# Editing a nanobody against riboflavin kinase

Target, a riboflavin kinase from Nitrososphaerota (possibly one domain of it): MGISQQAASQHLRELEDEGLITRNAEGKGISVMVTDKGRHELLRVYNILHDSLHSRPDHVEITGTLVSGMNEGAYYMSREGYTGQFQERLGYVPFPGTLNVDTDRKHGPEIARLDGMNGTIIDGFTDGKRSYGWVKCFAGTLNGTIPCHLIRLERTHHGSSTVELISKLDIRKETGLDDGGKITIRIPLEQED

Starting nanobody: QVQLQESGGGLVQAGESLRLSCAASGGTSSLIAMGWFRQAPGKEREFVASINWRLGEEYAMDFVKGRFTISRDNSKNTLYLQMNSLKPEDTAVYYCAALRRYRNVKFPEDYDYWGQGTQVTVSS

Predicted structure:
């Protein structure tokens, strides 16, 4: 790269001021980390470039198996700061909890595409004691029958092989599926132009 | 009880088109999805495409994508399969099926009602 050290340092400061990276002192140097906002912007640009070079897909399909998740999904779904927004923006209040699907790491590109998209945003909030992150929702269909949303959380671990779904319906009850049951999630993609 | 009647099959040349119809009657208001399957001689029934009857969302397998279009007419309770650019490999009995429960549209064993099928033969 033909950029001076001073120019490179200024570019990094500008990126940090825009919230795209963070800089931390570690040992004898400084580490640079891409923020969630920064990752979103990189993936947004990647999707644009991909679609310019290839056909834009009209959907993503994610397959996996049903697994038991963390207990915290029911807590999130019950927060008043979320439930009003779910009703307003999705048209329903989710059945408590999230459905967790293990993709066996086979859908990294599909998940990354969704991470570069806006989806339907449920804004984060504070209740005076805790800060609750945003939730990004993508409308889809489980096994061709159940309407659902695939959700991405503000602090989602990006290396995880598990994705989370919400629905108006109690998916386990309505499908009769237990852990290990096969799941196909189809998310239509709309062209934004 | 839901009854399904397919029509529109026949013999055509490769590259031609056919439109299959499936008239549904009986208690159709409770249907969740309808779909098309096909079965070539000596093979298992194969999922082709489905429509979620409540949401209107369409889903088709990759091997027919771009050539087959599934659609419906709710006023007539009729499911259609428009098949374009037909190939000899598309030769099969085509079945209409309906699903009343929240099951998987890809699995034939999950469907509650079946038509008797209509033969599609594509000659080279």
């Amino acid at each position: 790269m033909g950029i001076s050290q001073q120019a490179a340092s200024q570019h990094l400061r500008e990126l940090e001021d825009e919230g795209l990276i963070t800089r931390n002192a570690e040992g004898k140097g400084i580490s640079v980390m891409v923020t969630d906002k920064g990752r979103h912007e990189l993936l947004r640009v990647y999707n644009i470039l991909h679609d310019s070079l290839h056909s834009r897909p009209d959907h993503v399909e994610i397959t996996g198996t049903l697994v038991s998740g963390m207990n915290e999904g029911a807590y999130y779904m019950s927060r008043e700061g979320y439930t009003g927004q779910f009703q307003e923006r999705l048209g329903y209040v989710p059945f408590p909890g999230t459905l967790n699907v293990d993709t066996d790491r086979k859908h990294g590109p599909e998940i990354a595409r969704l991470d570069g998209m806006n989806g339907t945003i449920i804004d984060g909030f504070t209740d005076g004691k805790r800060s609750y992150g945003w939730v990004k929702c993508f409308a889809g269909t489980l096994n061709g029958t159940i309407p659902c949303h695939l959700i991405r959380l503000e602090r989602t671990h990006h290396g995880s092989s598990t994705v989370e779904l919400i629905s108006k319906l109690d998916i386990r009850k309505e499908t009769g599926l237990d852990d290990g049951g096969k799941i196909t999630i189809r998310i239509p993609l709309e062209q934004e132009d | 009880q839901v009854q399904l009647q397919e029509s529109g099959g026949g013999l055509v040349q490769a590259g031609e088109s056919l439109r299959l119809s499936c008239a549904a009657s009986g208690g159709t208001s409770s249907l969740i999805a309808m779909g098309w399957f096909r079965q070539a001689p000596g093979k298992e029934r194969e999922f082709v495409a489905s429509i979620n009857w409540r949401l209107g969302e369409e889903y088709a397998m990759d091997f027919v994508k771009g050539r087959f279009t599934i659609s419906r007419d709710n006023s007539k309770n009729t499911l259609y399969l428009q098949m374009n650019s037909l190939k000899p490999e598309d030769t099969a009995v085509y079945y209409c099926a309906a699903l009343r429960r929240y099951r998987n549209v890809k699995f034939p064993e999950d469907y509650d009602y079946w038509g008797q099928g209509t033969q599609v033969t594509v000659s080279s």

## The site

The binder meets target strands carrying Glu61, Thr141, Thr145 to Pro147 and Arg186, along with the loop residues Asn143, Gly144 and Leu169. It reaches them mainly through CDR2 and CDR3, with Ile32 contributing from CDR1. Numbering is sequential along each chain and follows no antibody scheme.

All structures and binding effects here come from computation, not measurement. Each variant is built on and compared with the reference, the best design so far.

## L99I

L99I is predicted to yield a binder equivalent to the reference. In CDR3, binder Leu99 rests against target Thr145, and its isomer isoleucine does the same. Binder Leu55 loses contact with target Pro147 at no evident cost. The starting design remains the reference.

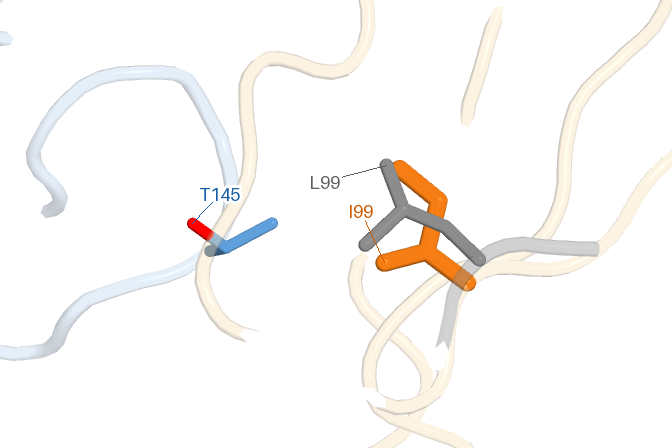
L99I beside target Thr145, with the old side chain gray, the new one orange and target residues blue. In every panel, a dashed line is a polar contact in that particular model; a bond that most other predictions lack is treated as absent in the text.

## W53L, E58T and R103G

The W53L, E58T, R103G variant is set against the reference, and its predicted binding is superior. In CDR2, neither tryptophan nor leucine at 53 holds a steady target contact. Binder Glu58 makes a backbone hydrogen bond to target Arg186, which threonine only grazes. In CDR3, glycine at 103 keeps arginine's backbone hydrogen bond to target Thr145, so that bond needs no side chain.

The contacts do not explain the gain, and no single edit can be credited. All three carry forward.

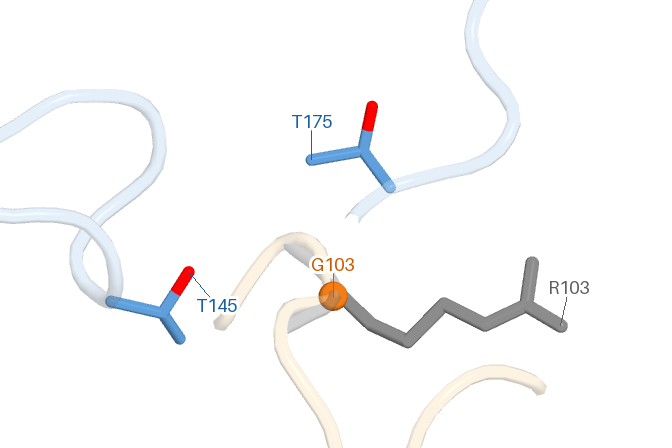
R103G with target Thr145 and Thr175.

## N52S

For N52S, the computed result is a loss of binding relative to the reference. Binder Asn52, in CDR2, hydrogen-bonds to the backbone of target Gly144, whereas serine hardly reaches that residue. Serine is also polar but is shorter, so reach probably matters here. Asn52 stays.

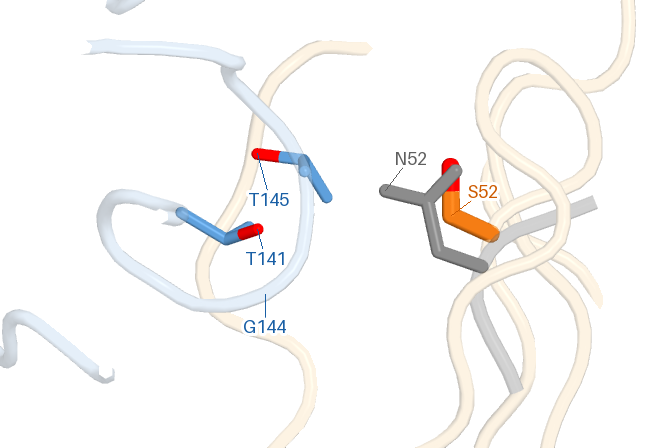
N52S with target Thr141, Gly144 and Thr145.

## Y102L

Given Y102L, predicted binding drops. Binder Tyr102, in CDR3, lies across target Thr145, Ile146, Leu169 and Glu174. Leucine keeps Thr145 and Ile146 but loses the others, suggesting that a broad ring covers this patch better than a smaller aliphatic group. Tyr102 stays.

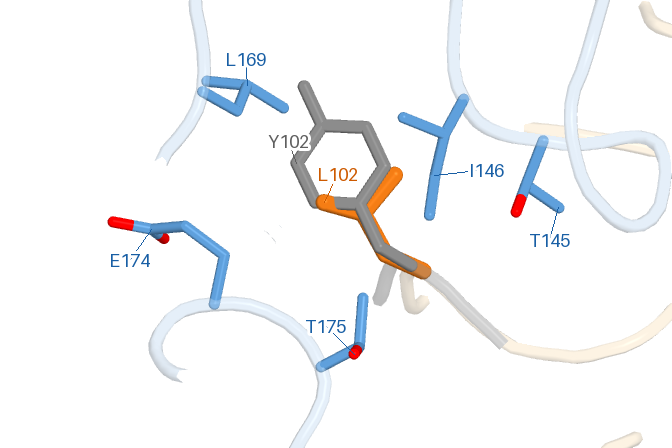
Y102L with target Thr145, Ile146, Leu169, Glu174 and Thr175.

## T58N and G103D

T58N with G103D yields a much looser binder in the prediction. In the reference, binder Thr58 brushes target Arg186 and binder Gly103 bonds through its backbone to target Thr145. The variant cannot be placed reliably, so its contacts are unknown. A carboxylate beside that backbone bond may be costly, but the edits are not separated. Both are dropped.

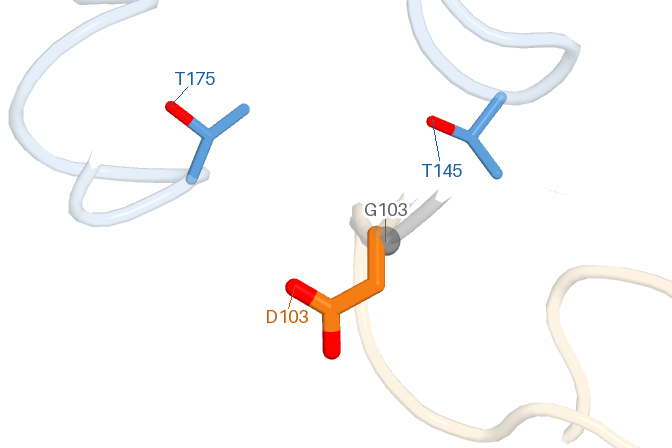
G103D with target Thr145 and Thr175.

## V105G

Set against the reference, V105G shows far inferior predicted binding. Binder Val105, in CDR3, shares a backbone-to-backbone hydrogen bond with target Asn143 and sits against Gly144. The variant has no dependable binding geometry. Glycine could in principle make the same bond, but it removes the side chain and probably loosens the loop. Val105 stays.

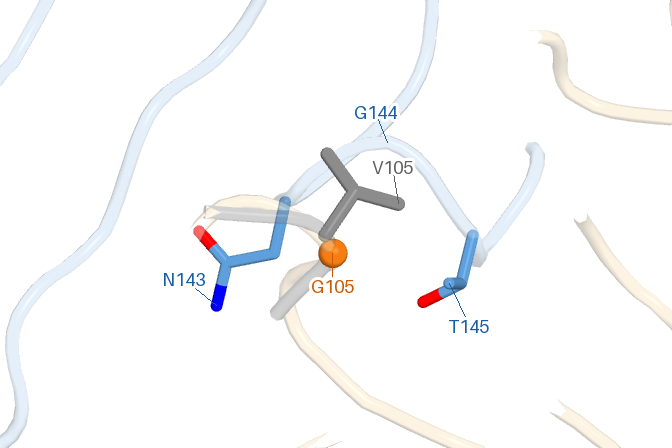
V105G, laid onto the earlier design's pose, with target Asn143, Gly144 and Thr145.

## Y59F

For Y59F, the modelled result is parity with the reference. Binder Tyr59, in CDR2, leans on target Arg186; phenylalanine does too, and also touches Glu61 and Thr184. The ring appears sufficient without its hydroxyl, though the added contacts bring no gain. The reference is unchanged.

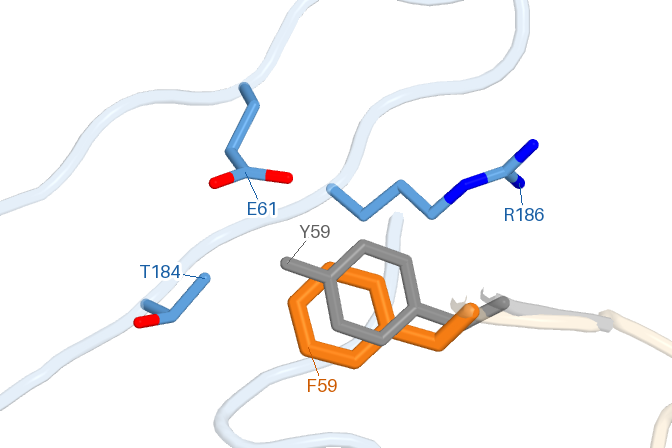
Y59F with target Glu61, Thr184 and Arg186.

## N52T, Y59F and G103D

Given N52T, Y59F and G103D, predicted binding drops steeply, and no trustworthy pose emerges. The edited positions normally engage target Gly144, Arg186 and Thr145, respectively. Since Y59F alone is neutral, suspicion falls on the shorter threonine at 52, the acid at 103, or both. None is kept.

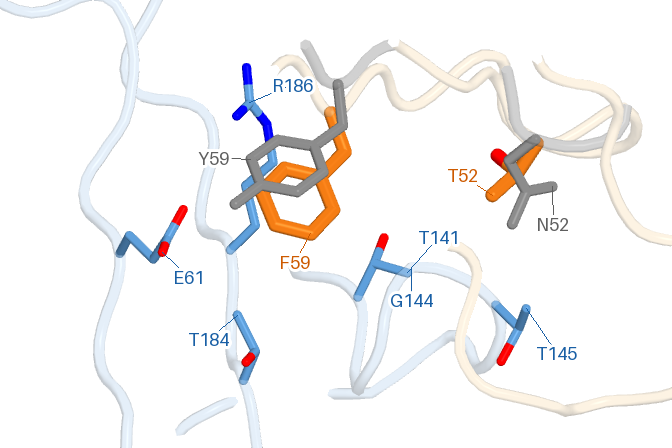
Y59F and N52T with target Glu61, Thr141, Gly144, Thr145, Thr184 and Arg186.

## N52T and Y102L

N52T with Y102L is predicted to yield a far looser binder, with its placement unresolved. The loss exceeds that of Y102L alone, so N52T appears to add harm. Like serine, threonine may be too short to bond with target Gly144, just as leucine covers less of the patch near target Leu169. Both edits are dropped.

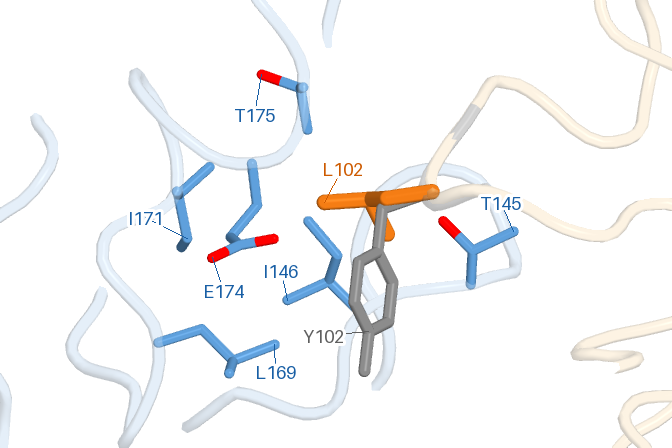
Y102L, laid onto the earlier design's pose, with target Thr145, Ile146, Leu169 and Glu174.

## K106Y and F107D

The K106Y, F107D variant is compared with the reference, and its predicted binding is superior. Binder Lys106, in CDR3, forms a salt bridge with target Glu61 in the starting design, but in the reference only skims Glu61 and Thr184. Tyrosine settles against Thr184. Neither phenylalanine nor aspartate at 107 has a steady target contact.

Elsewhere, binder Tyr102 leaves target Glu174, and binder Asn104 loses its hydrogen bond to target Asn143. The ring at 106 may more than compensate, though an indirect effect from 107 is also possible. Both edits carry forward.

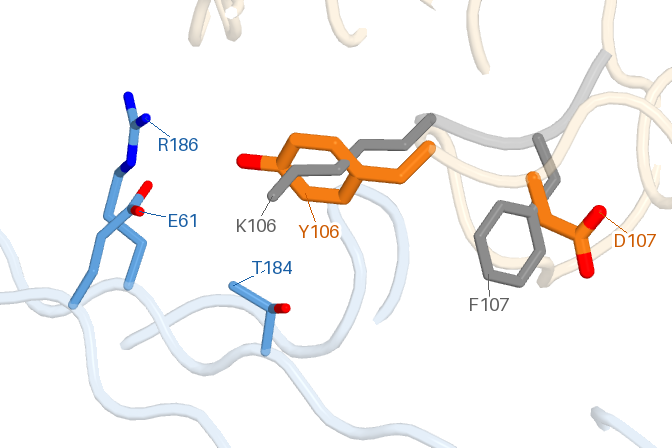
K106Y and F107D with target Glu61, Thr184 and Arg186.

## I32V, L99D and Y106L

For I32V, L99D and Y106L together, the computed result is a large loss, with no reliable pose. Binder Ile32 and Leu99 both meet target Thr145, and binder Tyr106 meets Thr184. The edits shrink one nonpolar side chain, replace another with a charge and remove a ring; any of these could be responsible. None is kept.

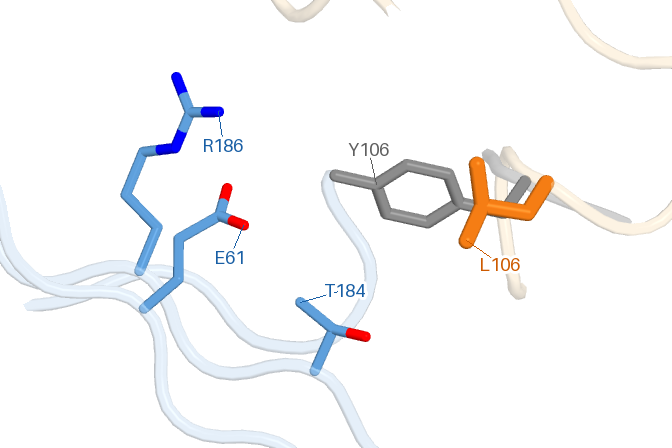
Y106L, laid onto the earlier design's pose, with target Glu61, Thr184 and Arg186.

## L99I

Given L99I on the present reference, predicted binding rises. Isoleucine touches target Thr145 more lightly than leucine does, so the contacts do not account for the gain. The same edit is neutral in the starting design, which suggests that its value depends on the surrounding sequence. It carries forward.

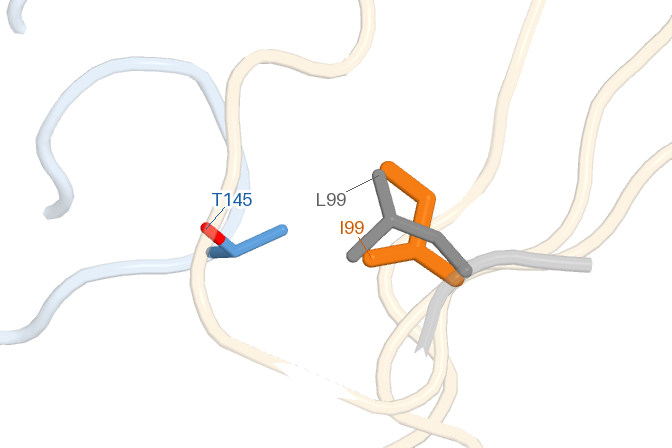
L99I with target Thr145.

## I32M and G103Y

I32M with G103Y yields a much looser binder in the prediction, and its position on the target is uncertain. Binder Ile32 and Gly103 both engage target Thr145. A longer side chain at 32 or a bulky ring at 103 might crowd that spot, but the pair cannot tell us which. Both are dropped.

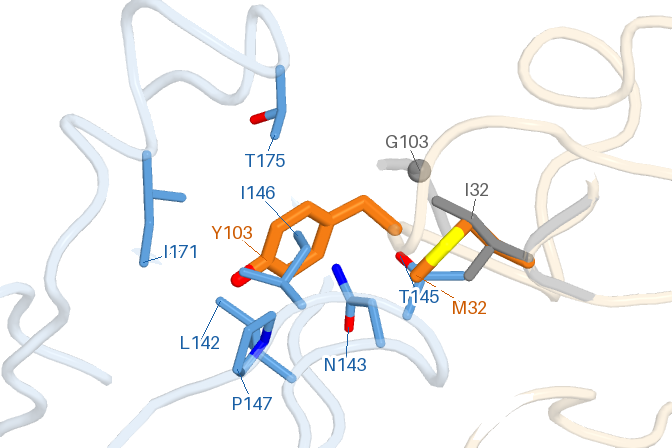
G103Y and I32M, laid onto the earlier design's pose, with target Asn143, Thr145, Ile146, Pro147 and Thr175.

## Y102K

Set against the reference, Y102K has far inferior predicted binding and no credible pose. Binder Tyr102 now covers target Thr145, Ile146, Pro147 and Leu169, a largely nonpolar surface. Lysine probably suits it poorly because it both lacks the ring and brings a charge. Tyr102 stays.

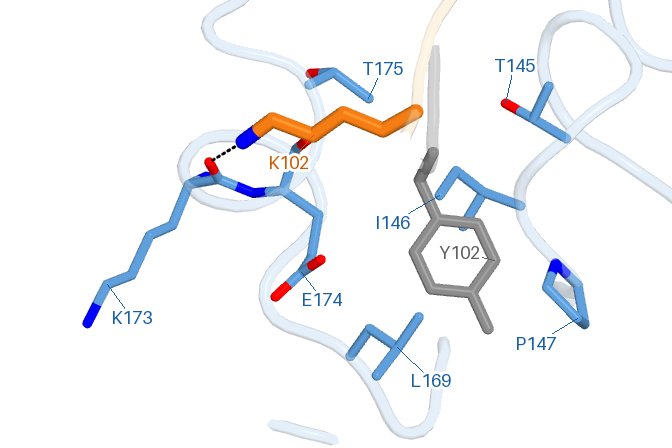
Y102K with target Thr145, Ile146, Pro147, Leu169 and Glu174.

## G103E

For G103E, the modelled result is a large loss of binding. The backbone hydrogen bond to target Thr145 survives, but binder Tyr102 loses target Pro147, while binder Leu55 gains target Thr141. These shifts hardly explain so large a drop. Size alone is an unlikely cause, since the starting design accommodates arginine. Negative charge may be unwelcome, which would also fit the variants containing G103D. Gly103 stays.

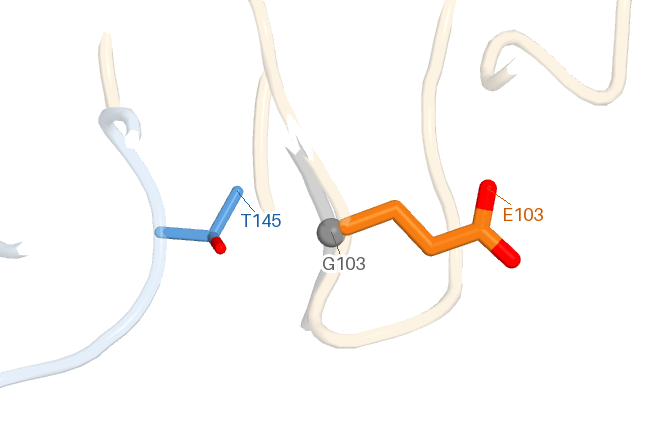
G103E with target Thr145.

## N104Q

Given N104Q, predicted binding falls sharply. Binder Asn104, in CDR3, rests against target Asn143; glutamine keeps that contact and adds a hydrogen bond. However, binder Glu57 loses its packing against target Arg186 and binder Tyr102 loses Pro147, while binder Leu55 gains Thr141. The longer side chain may win its bond by displacing the rest of the interface. Asn104 stays.

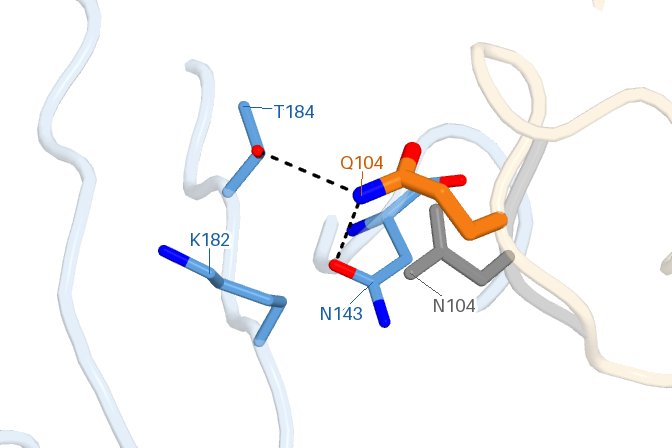
N104Q with target Asn143, Lys182 and Thr184.

## The final design

The best design carries W53L, E58T, L99I, R103G, K106Y and F107D. It is predicted to bind far better than the start, with a confidently modelled interface.

Final sequence: QVQLQESGGGLVQAGESLRLSCAASGGTSSLIAMGWFRQAPGKEREFVASINLRLGETYAMDFVKGRFTISRDNSKNTLYLQMNSLKPEDTAVYYCAAIRRYGNVYDPEDYDYWGQGTQVTVSS

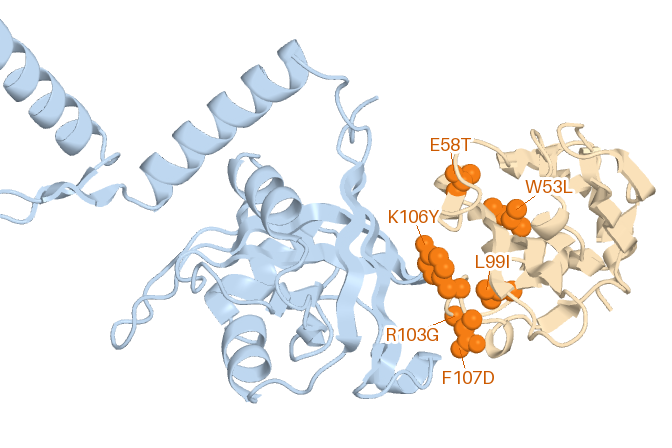
The final complex, with the target pale blue, the binder pale orange and side chains that differ from the start as orange spheres.

## What this target wants

The predictions favor a binder that grips the target's Asn143 to Thr145 stretch through hydrogen bonds involving backbone atoms. Binder Asn52 has the reach for Gly144, while Gly103 and Val105 use their own backbones to engage Thr145 and Asn143. Valine is preferred to glycine at 105, and asparagine to glutamine at 104.

Aromatic rings surround this core. Binder Tyr102 covers the nonpolar patch at target Ile146, Pro147 and Leu169, and either tyrosine or phenylalanine serves at 59 against Arg186. Binder Tyr106, introduced together with Asp107, lies on target Thr184 and in the final model hydrogen-bonds to Glu61. Binder Glu57 and the backbone of Thr58 add bonds to target Thr141 and Arg186, and isoleucines at 32 and 99 supply nonpolar side chains near Thr145.

The predictions argue against shortening the side chain at 52, lengthening it at 104, removing it at 105, replacing the ring at 102 with leucine or lysine, and placing an acid at 103.